# A minibinder against an N-acetyltransferase, side chain by side chain

Our starting design was a helical minibinder of 89 residues: DFDFEAIFRRVIRRLRTEEAREELVRNLVRNYIFFLDVDFEDDEERRRFEEEIYRRVFRYYRRRRGRAGLNPAAIHAFARRLIKRLARQ

Its target was an N-acetyltransferase from Candidatus Methanosuratincola, or possibly one domain of it: MEVVNTGKAFTIRLSPRSSAELAYHTEMDLIFLDSTYVPKKFRGKGVGSRLVEAAISHAKENGLRVVPVCPFAAEYFKKHPEHNGMLAQ

Predicted structure:
């Protein structure tokens, strides 16, 4: 499924009435991954990870470092230490 | 480096507008809805539930933010408890 960046969130349309999202904001050279939501029936299928990965790609393209405020994003970085260079100090 | 309570504590002290404080609480609520695995029929139901939880949590926050030692753990516990209670209805 395609990830759409609205300027305030990375989103995936999962069905006509259900979507997943990762809300973010930027400040200086930082992108804050503020909150994540995935509808329950679509959990465990890599949807949340795709949202975080889109945010990482966006950060790389724009010279931003990542602050994983939301628990899901924080756990993603713990499980994927190859991305630790992207984290804010 | 992040610690959810430590990040929340640092961010809340630096917020300059009520709008920014509202957004912090909205993100906290959304994260707990996801973390607690709450199920919704669609995005409309989720948004209505989020708004109801947000209103109660933000009121709780406002009543306590002027007190010495604003306790992020208490705000998080209040939100978690309220979401669990209202999700069972």

Every structure and outcome I describe was a computational prediction, and none came from an assay.

The binder's second helix formed the middle of the interface, laying N27, R30, N31 and F34 along the target stretch from D34 to V38. On one side, binder F2, F4 and I7 covered a nonpolar patch around target V69 and P71. On the other, an acidic run from binder D37 to D43 met target R13, R17, K40 and R43.

Each round made mutations in the best design so far, which I'll call the current lead.

## The first helix and the nonpolar patch

Round 1 changed binder F8 and K84, neither in steady contact with the target. Consider the mutations F8Q and K84R, which left predicted binding about where it was. Q8 only grazed target V69 and R84 found no lasting partner, so presumably little was at stake. Neither was kept.

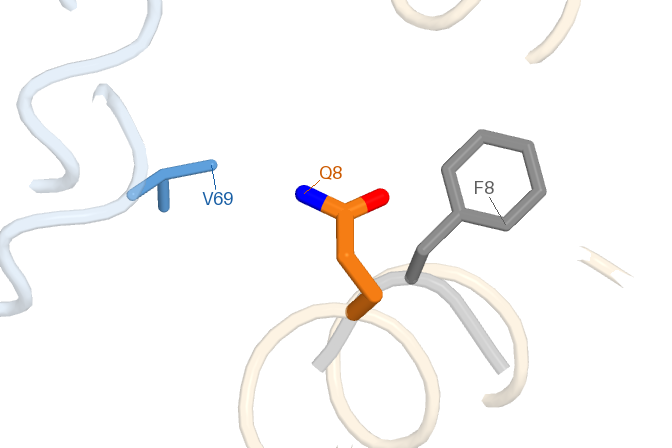
F8Q near target V69, with the old side chain in gray, the new one in orange and the target in blue. The close-ups each come from a single predicted structure, whose polar contacts are dashed; the description keeps to bonds found in a majority of the models.

Round 2 paired F4M with D39P. F4 had rested on target P71, and the loop residue D39 on target K40. Versus the current lead, the variant was predicted to bind about equally well. M4 still covered target P71, suggesting that another nonpolar side chain could do that job, while P39 merely brushed target K40. The starting design stayed.

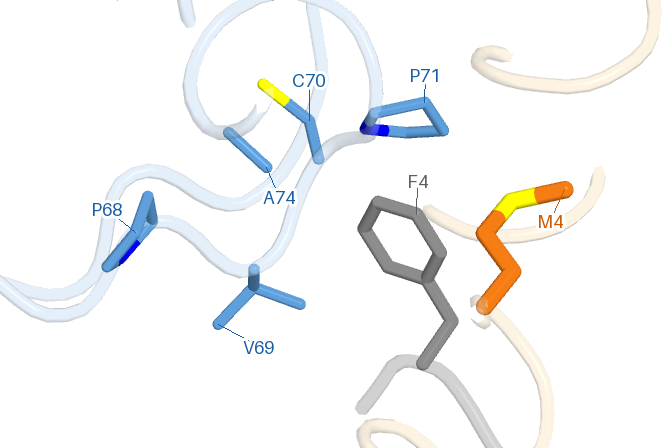
F4M beside target P68, V69, C70, P71 and A74.

## The second helix and the target strand

Round 3 brought N27G and R30L. Both original residues hydrogen-bonded to target S35, and R30 also formed a salt bridge with target E21. Note the result: predicted affinity fell sharply. The replacements hardly reached the strand, and the binder shifted, with its R46 and R47 now pairing with target E21. Neither glycine nor leucine offers a polar side chain, and the substitute bridges apparently could not make up for that.

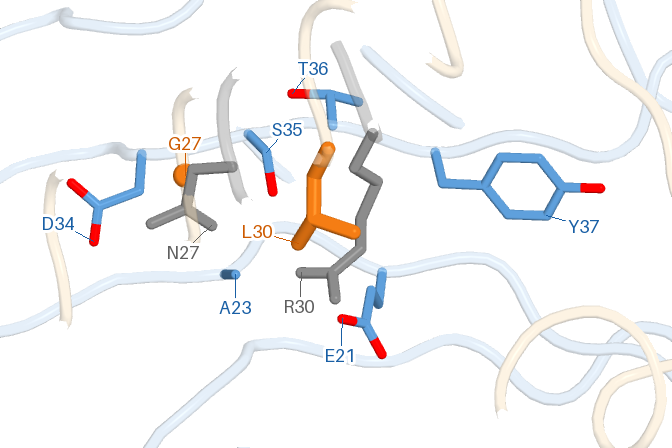
R30L and N27G facing target E21, D34, S35 and Y37.

Round 4 combined N31L and F40V. N31 had hydrogen-bonded to the backbone of target D34 and T36, while F40 leaned on target Y37. There was reason to expect much weaker binding from this pair. L31 kept the packing against target S35, C70 and P71 but lost the hydrogen bonds, and V40 made a backbone bond to target Y37. I suspect the missing amide, since covering backbone polar groups without pairing them is costly.

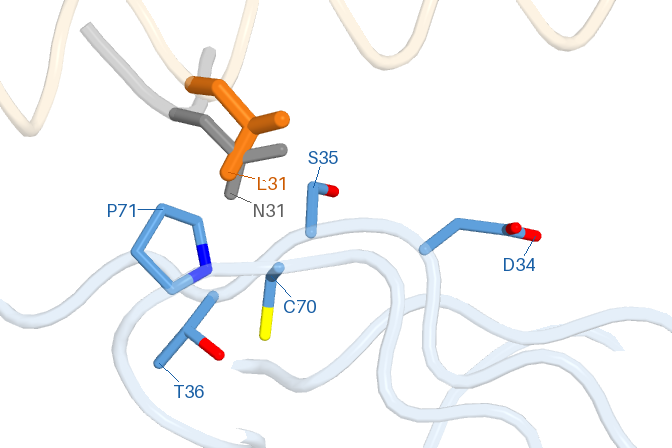
N31L among target D34, S35, T36, C70 and P71.

Round 5 tried N27Y and V38F. N27 had sat against target D34 and S35, and binder V38 bonded through its backbone to target R43. The substitutions greatly reduced modelled affinity. F38 kept that backbone bond, but Y27 had no stable contact and the binder moved. Perhaps the ring could not fit where asparagine had.

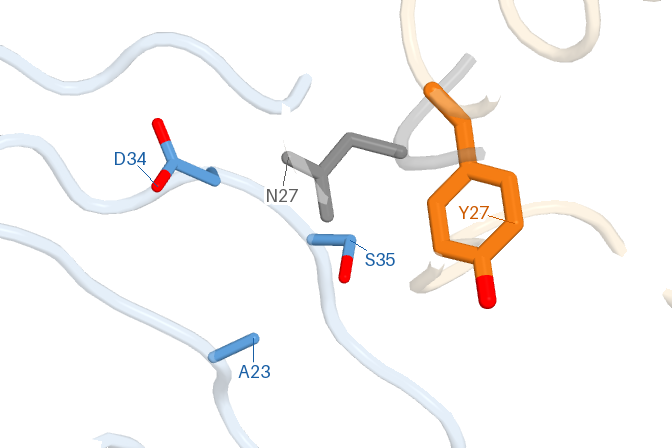
N27Y near target A23, D34 and S35.

Round 6 turned to binder I33, which touched target Y37, and F34, which nestled among target T36, Y37, V38, R43 and F72. Consider I33V with F34L, which made computed binding far worse. V33 held its contact, whereas L34 no longer reached target Y37 or V38. The smaller side chains probably left this surface underfilled.

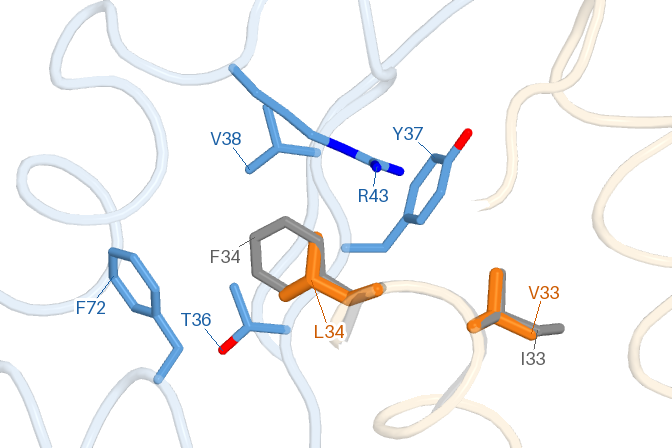
F34L and I33V against target T36, Y37, V38, R43 and F72.

Round 7 replaced two arginines, through R30H and R46K. Both had lain against target Y37, with R30 also bridging to target E21. Versus the current lead, this design was predicted to bind far worse. H30 retained only target S35, K46 took over the salt bridge, and binder N27 and N31 lost hydrogen bonds to the strand. Arginine's reach and charge at position 30 may have kept that whole network aligned.

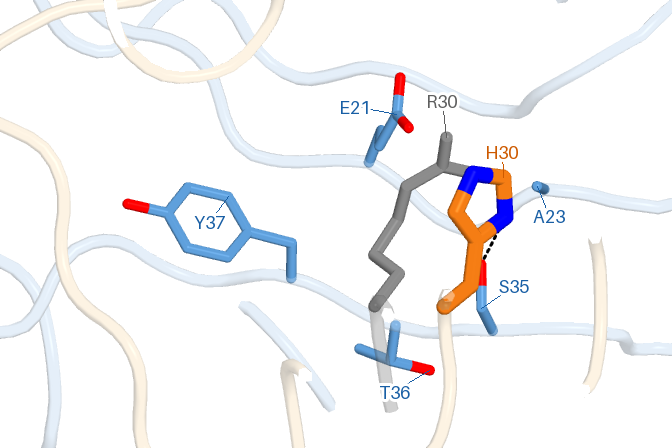
R30H opposite target E21, S35 and Y37.

Round 8 introduced I7F and D37P. I7 had touched target V69, and D37, just past the second helix, formed salt bridges with target K40 and R43. Note that predicted affinity weakened greatly. F7 still met target V69, but P37 only skimmed target K40, and several binder residues let go of target Y37. Lost charge and a loop constrained by proline were both plausible causes.

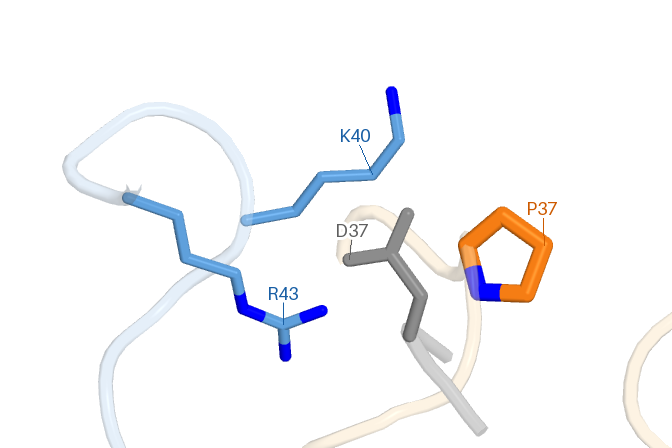
D37P beside target K40 and R43.

In round 9, N27K and N31I replaced both asparagines that hydrogen-bonded to the target strand. The calculation gave reason to expect much weaker binding. K27 bonded to target H25 instead, I31 made only glancing contact, and binder R30 lost target E21 as the pose changed. This again suggested that short amides helped seat the helix.

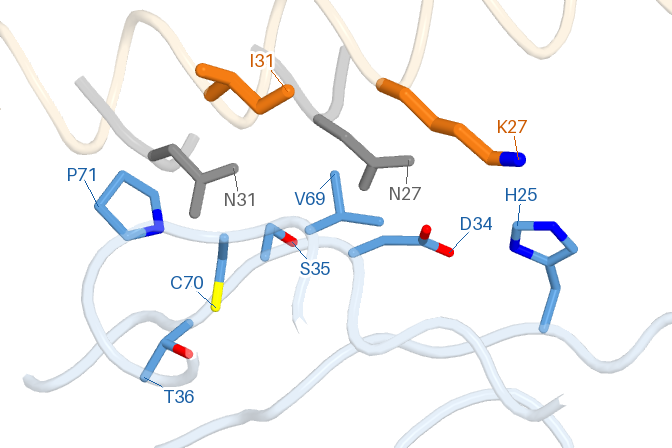
N31I and N27K near target H25, D34, S35, T36 and V69.

Round 10 put F4W at the contact with target P71 and repeated F34L in the hollow between target T36 and F72. These substitutions reduced predicted affinity. W4 stayed on target P71, while L34 held only target T36 and R43. Both designs carrying L34 had now suffered, which pointed toward the lost ring, although that mutation was never tested alone.

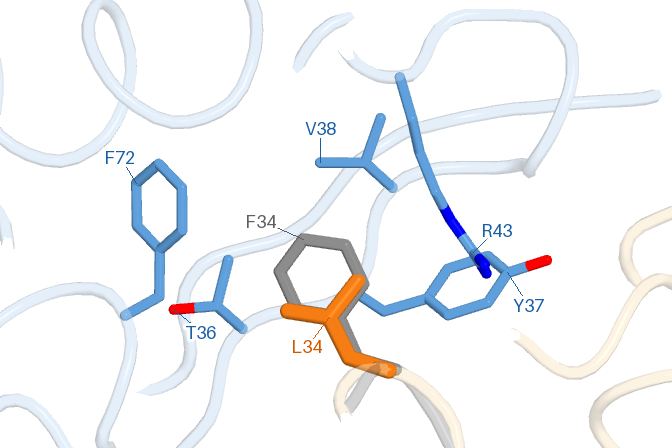
F34L among target T36, Y37, V38, R43 and F72.

## The acidic stretch and the binder's N-terminus

Round 11 involved F34 again, along with binder D43, which bridged to target R13 and hydrogen-bonded to target R17 and S19. Consider F34Y and D43E, which greatly worsened modelled binding. Both new residues kept their predecessors' partners, though binder R30 and I33 slipped off target Y37. An added hydroxyl or methylene might have strained a close fit, but the contacts did not explain so large a drop.

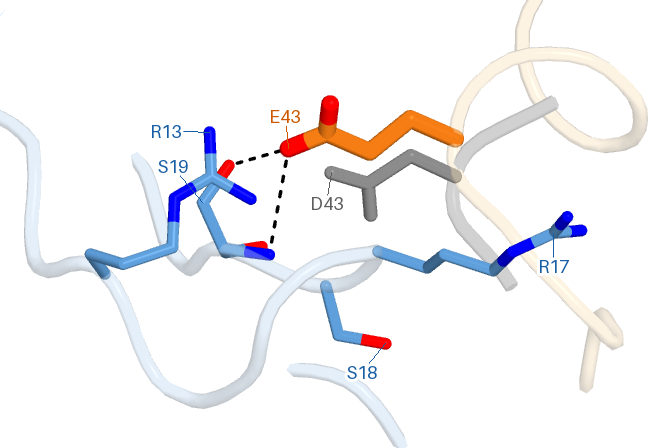
D43E beside target R13, R17, S18 and S19.

Round 12 tested F2I and F40M, whose phenylalanines had lain on target P68 and A74, and on target Y37, respectively. Versus the current lead, predicted binding was about equal. I2 settled on target P71 and E75, M40 scarcely met target Y37, and binder R46 gained a bridge to target E21. These loop positions seemed able to trade one contact for another.

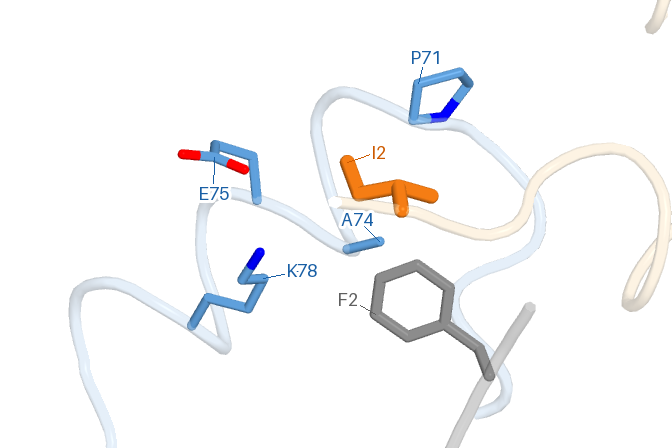
F2I, with the old binder laid onto the new pose, near target P71, A74, E75 and K78.

Round 13 combined F2W, over target P68 and A74, with D43E, at the bridge to target R13. Note that computed affinity weakened. Both residues preserved their contacts, leaving no obvious explanation, though a second setback with E43 hinted that the shorter aspartate fitted better. The starting design was still the current lead.

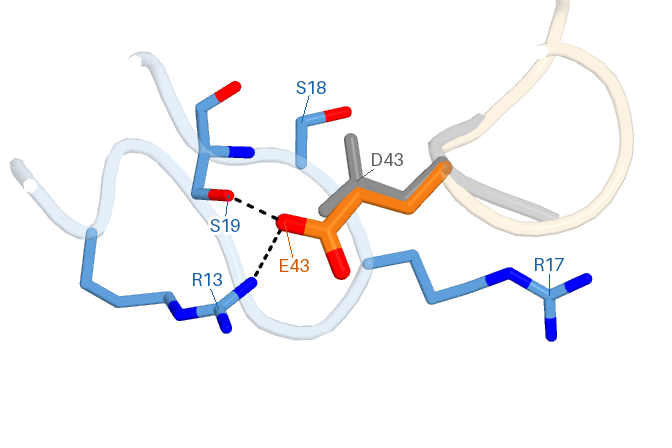
D43E facing target R13, R17, S18 and S19.

## The helices in and around the interface

Round 14 made A6E in the first helix and P72V in the fourth, where neither original residue steadily touched the target. There was reason to expect stronger binding, and this became the current lead. The new residues made no steady contact either, so the interface offered no explanation. Replacing proline might have steadied its helix, or glutamate might have paired with nearby binder arginines.

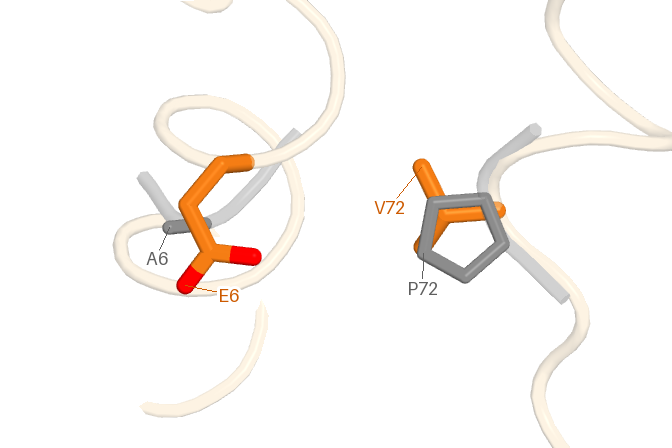
A6E and P72V, with no target residue close enough to be drawn.

Round 15 added N27H and L28F to that design. N27 had engaged target D34 and S35, while L28 had no regular partner there. The substitutions sharply reduced predicted affinity and were dropped. H27 kept the asparagine's contacts, including the hydrogen bond, F28 brushed target V69, and binder I33 lost target Y37. Extra bulk at either position may have disturbed how the helix sat.

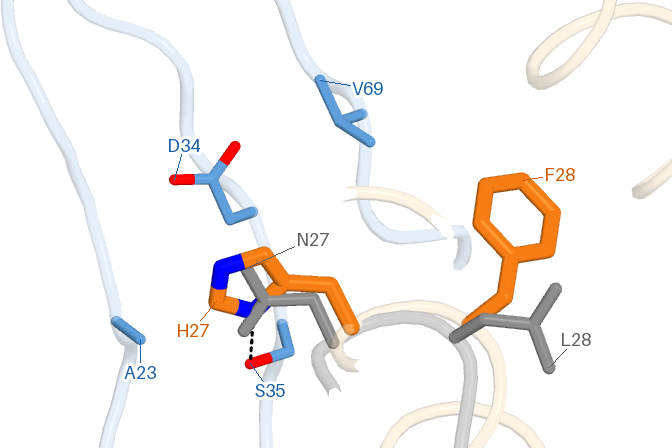
N27H and L28F near target A23, D34, S35 and V69.

Round 16 revisited binder F4, on target P71, and D39, on target K40. Consider F4Y and D39I, which improved predicted binding and were carried forward. Y4 spanned target V69 and P71, and I39 still rested on target K40. Elsewhere, binder V11 reached target F32 and binder F34 gained a backbone bond to target R43, although binder F40 left target Y37. Broader packing probably helped, but neither mutation could claim the credit alone.

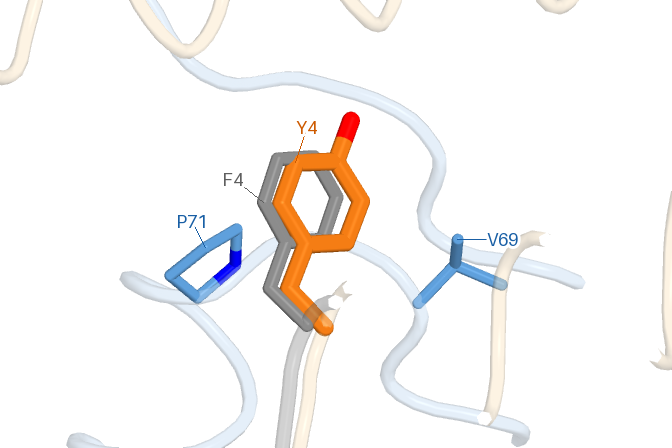
F4Y against target V69 and P71.

## What this target wants from a binder

The best design carried F4Y, A6E, D39I and P72V. It was predicted to bind far better than the start, with a confidently modelled interface.

Here is its sequence: DFDYEEIFRRVIRRLRTEEAREELVRNLVRNYIFFLDVIFEDDEERRRFEEEIYRRVFRYYRRRRGRAGLNVAAIHAFARRLIKRLARQ

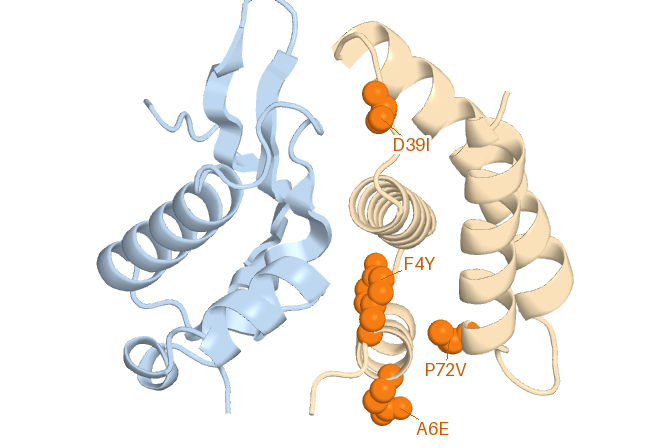
The final complex, with the target in pale blue, the binder in pale orange and the side chains changed from the start as orange spheres.

So what should you take home? The predictions favored a precise polar face on the binder's second helix: asparagines at 27 and 31 for target D34 to T36, and arginine at 30 for target E21. They also favored phenylalanine at 34 to fill the adjoining hollow, aspartate at 37 for target K40 and R43, and aspartate at 43 for target R13 and S19. Every design that altered one of these positions fared worse, even with swaps as mild as F34Y or D43E. Because mutations came in pairs, each individual role remains an inference.

The edges had more freedom. The predictions accepted different hydrophobic or aromatic side chains at binder positions 2 and 4, around target P71, and needed no charge at 39. They favored exploring those edges and the scaffold behind them, while avoiding changes to the size, charge or hydrogen bonding of the central side chains.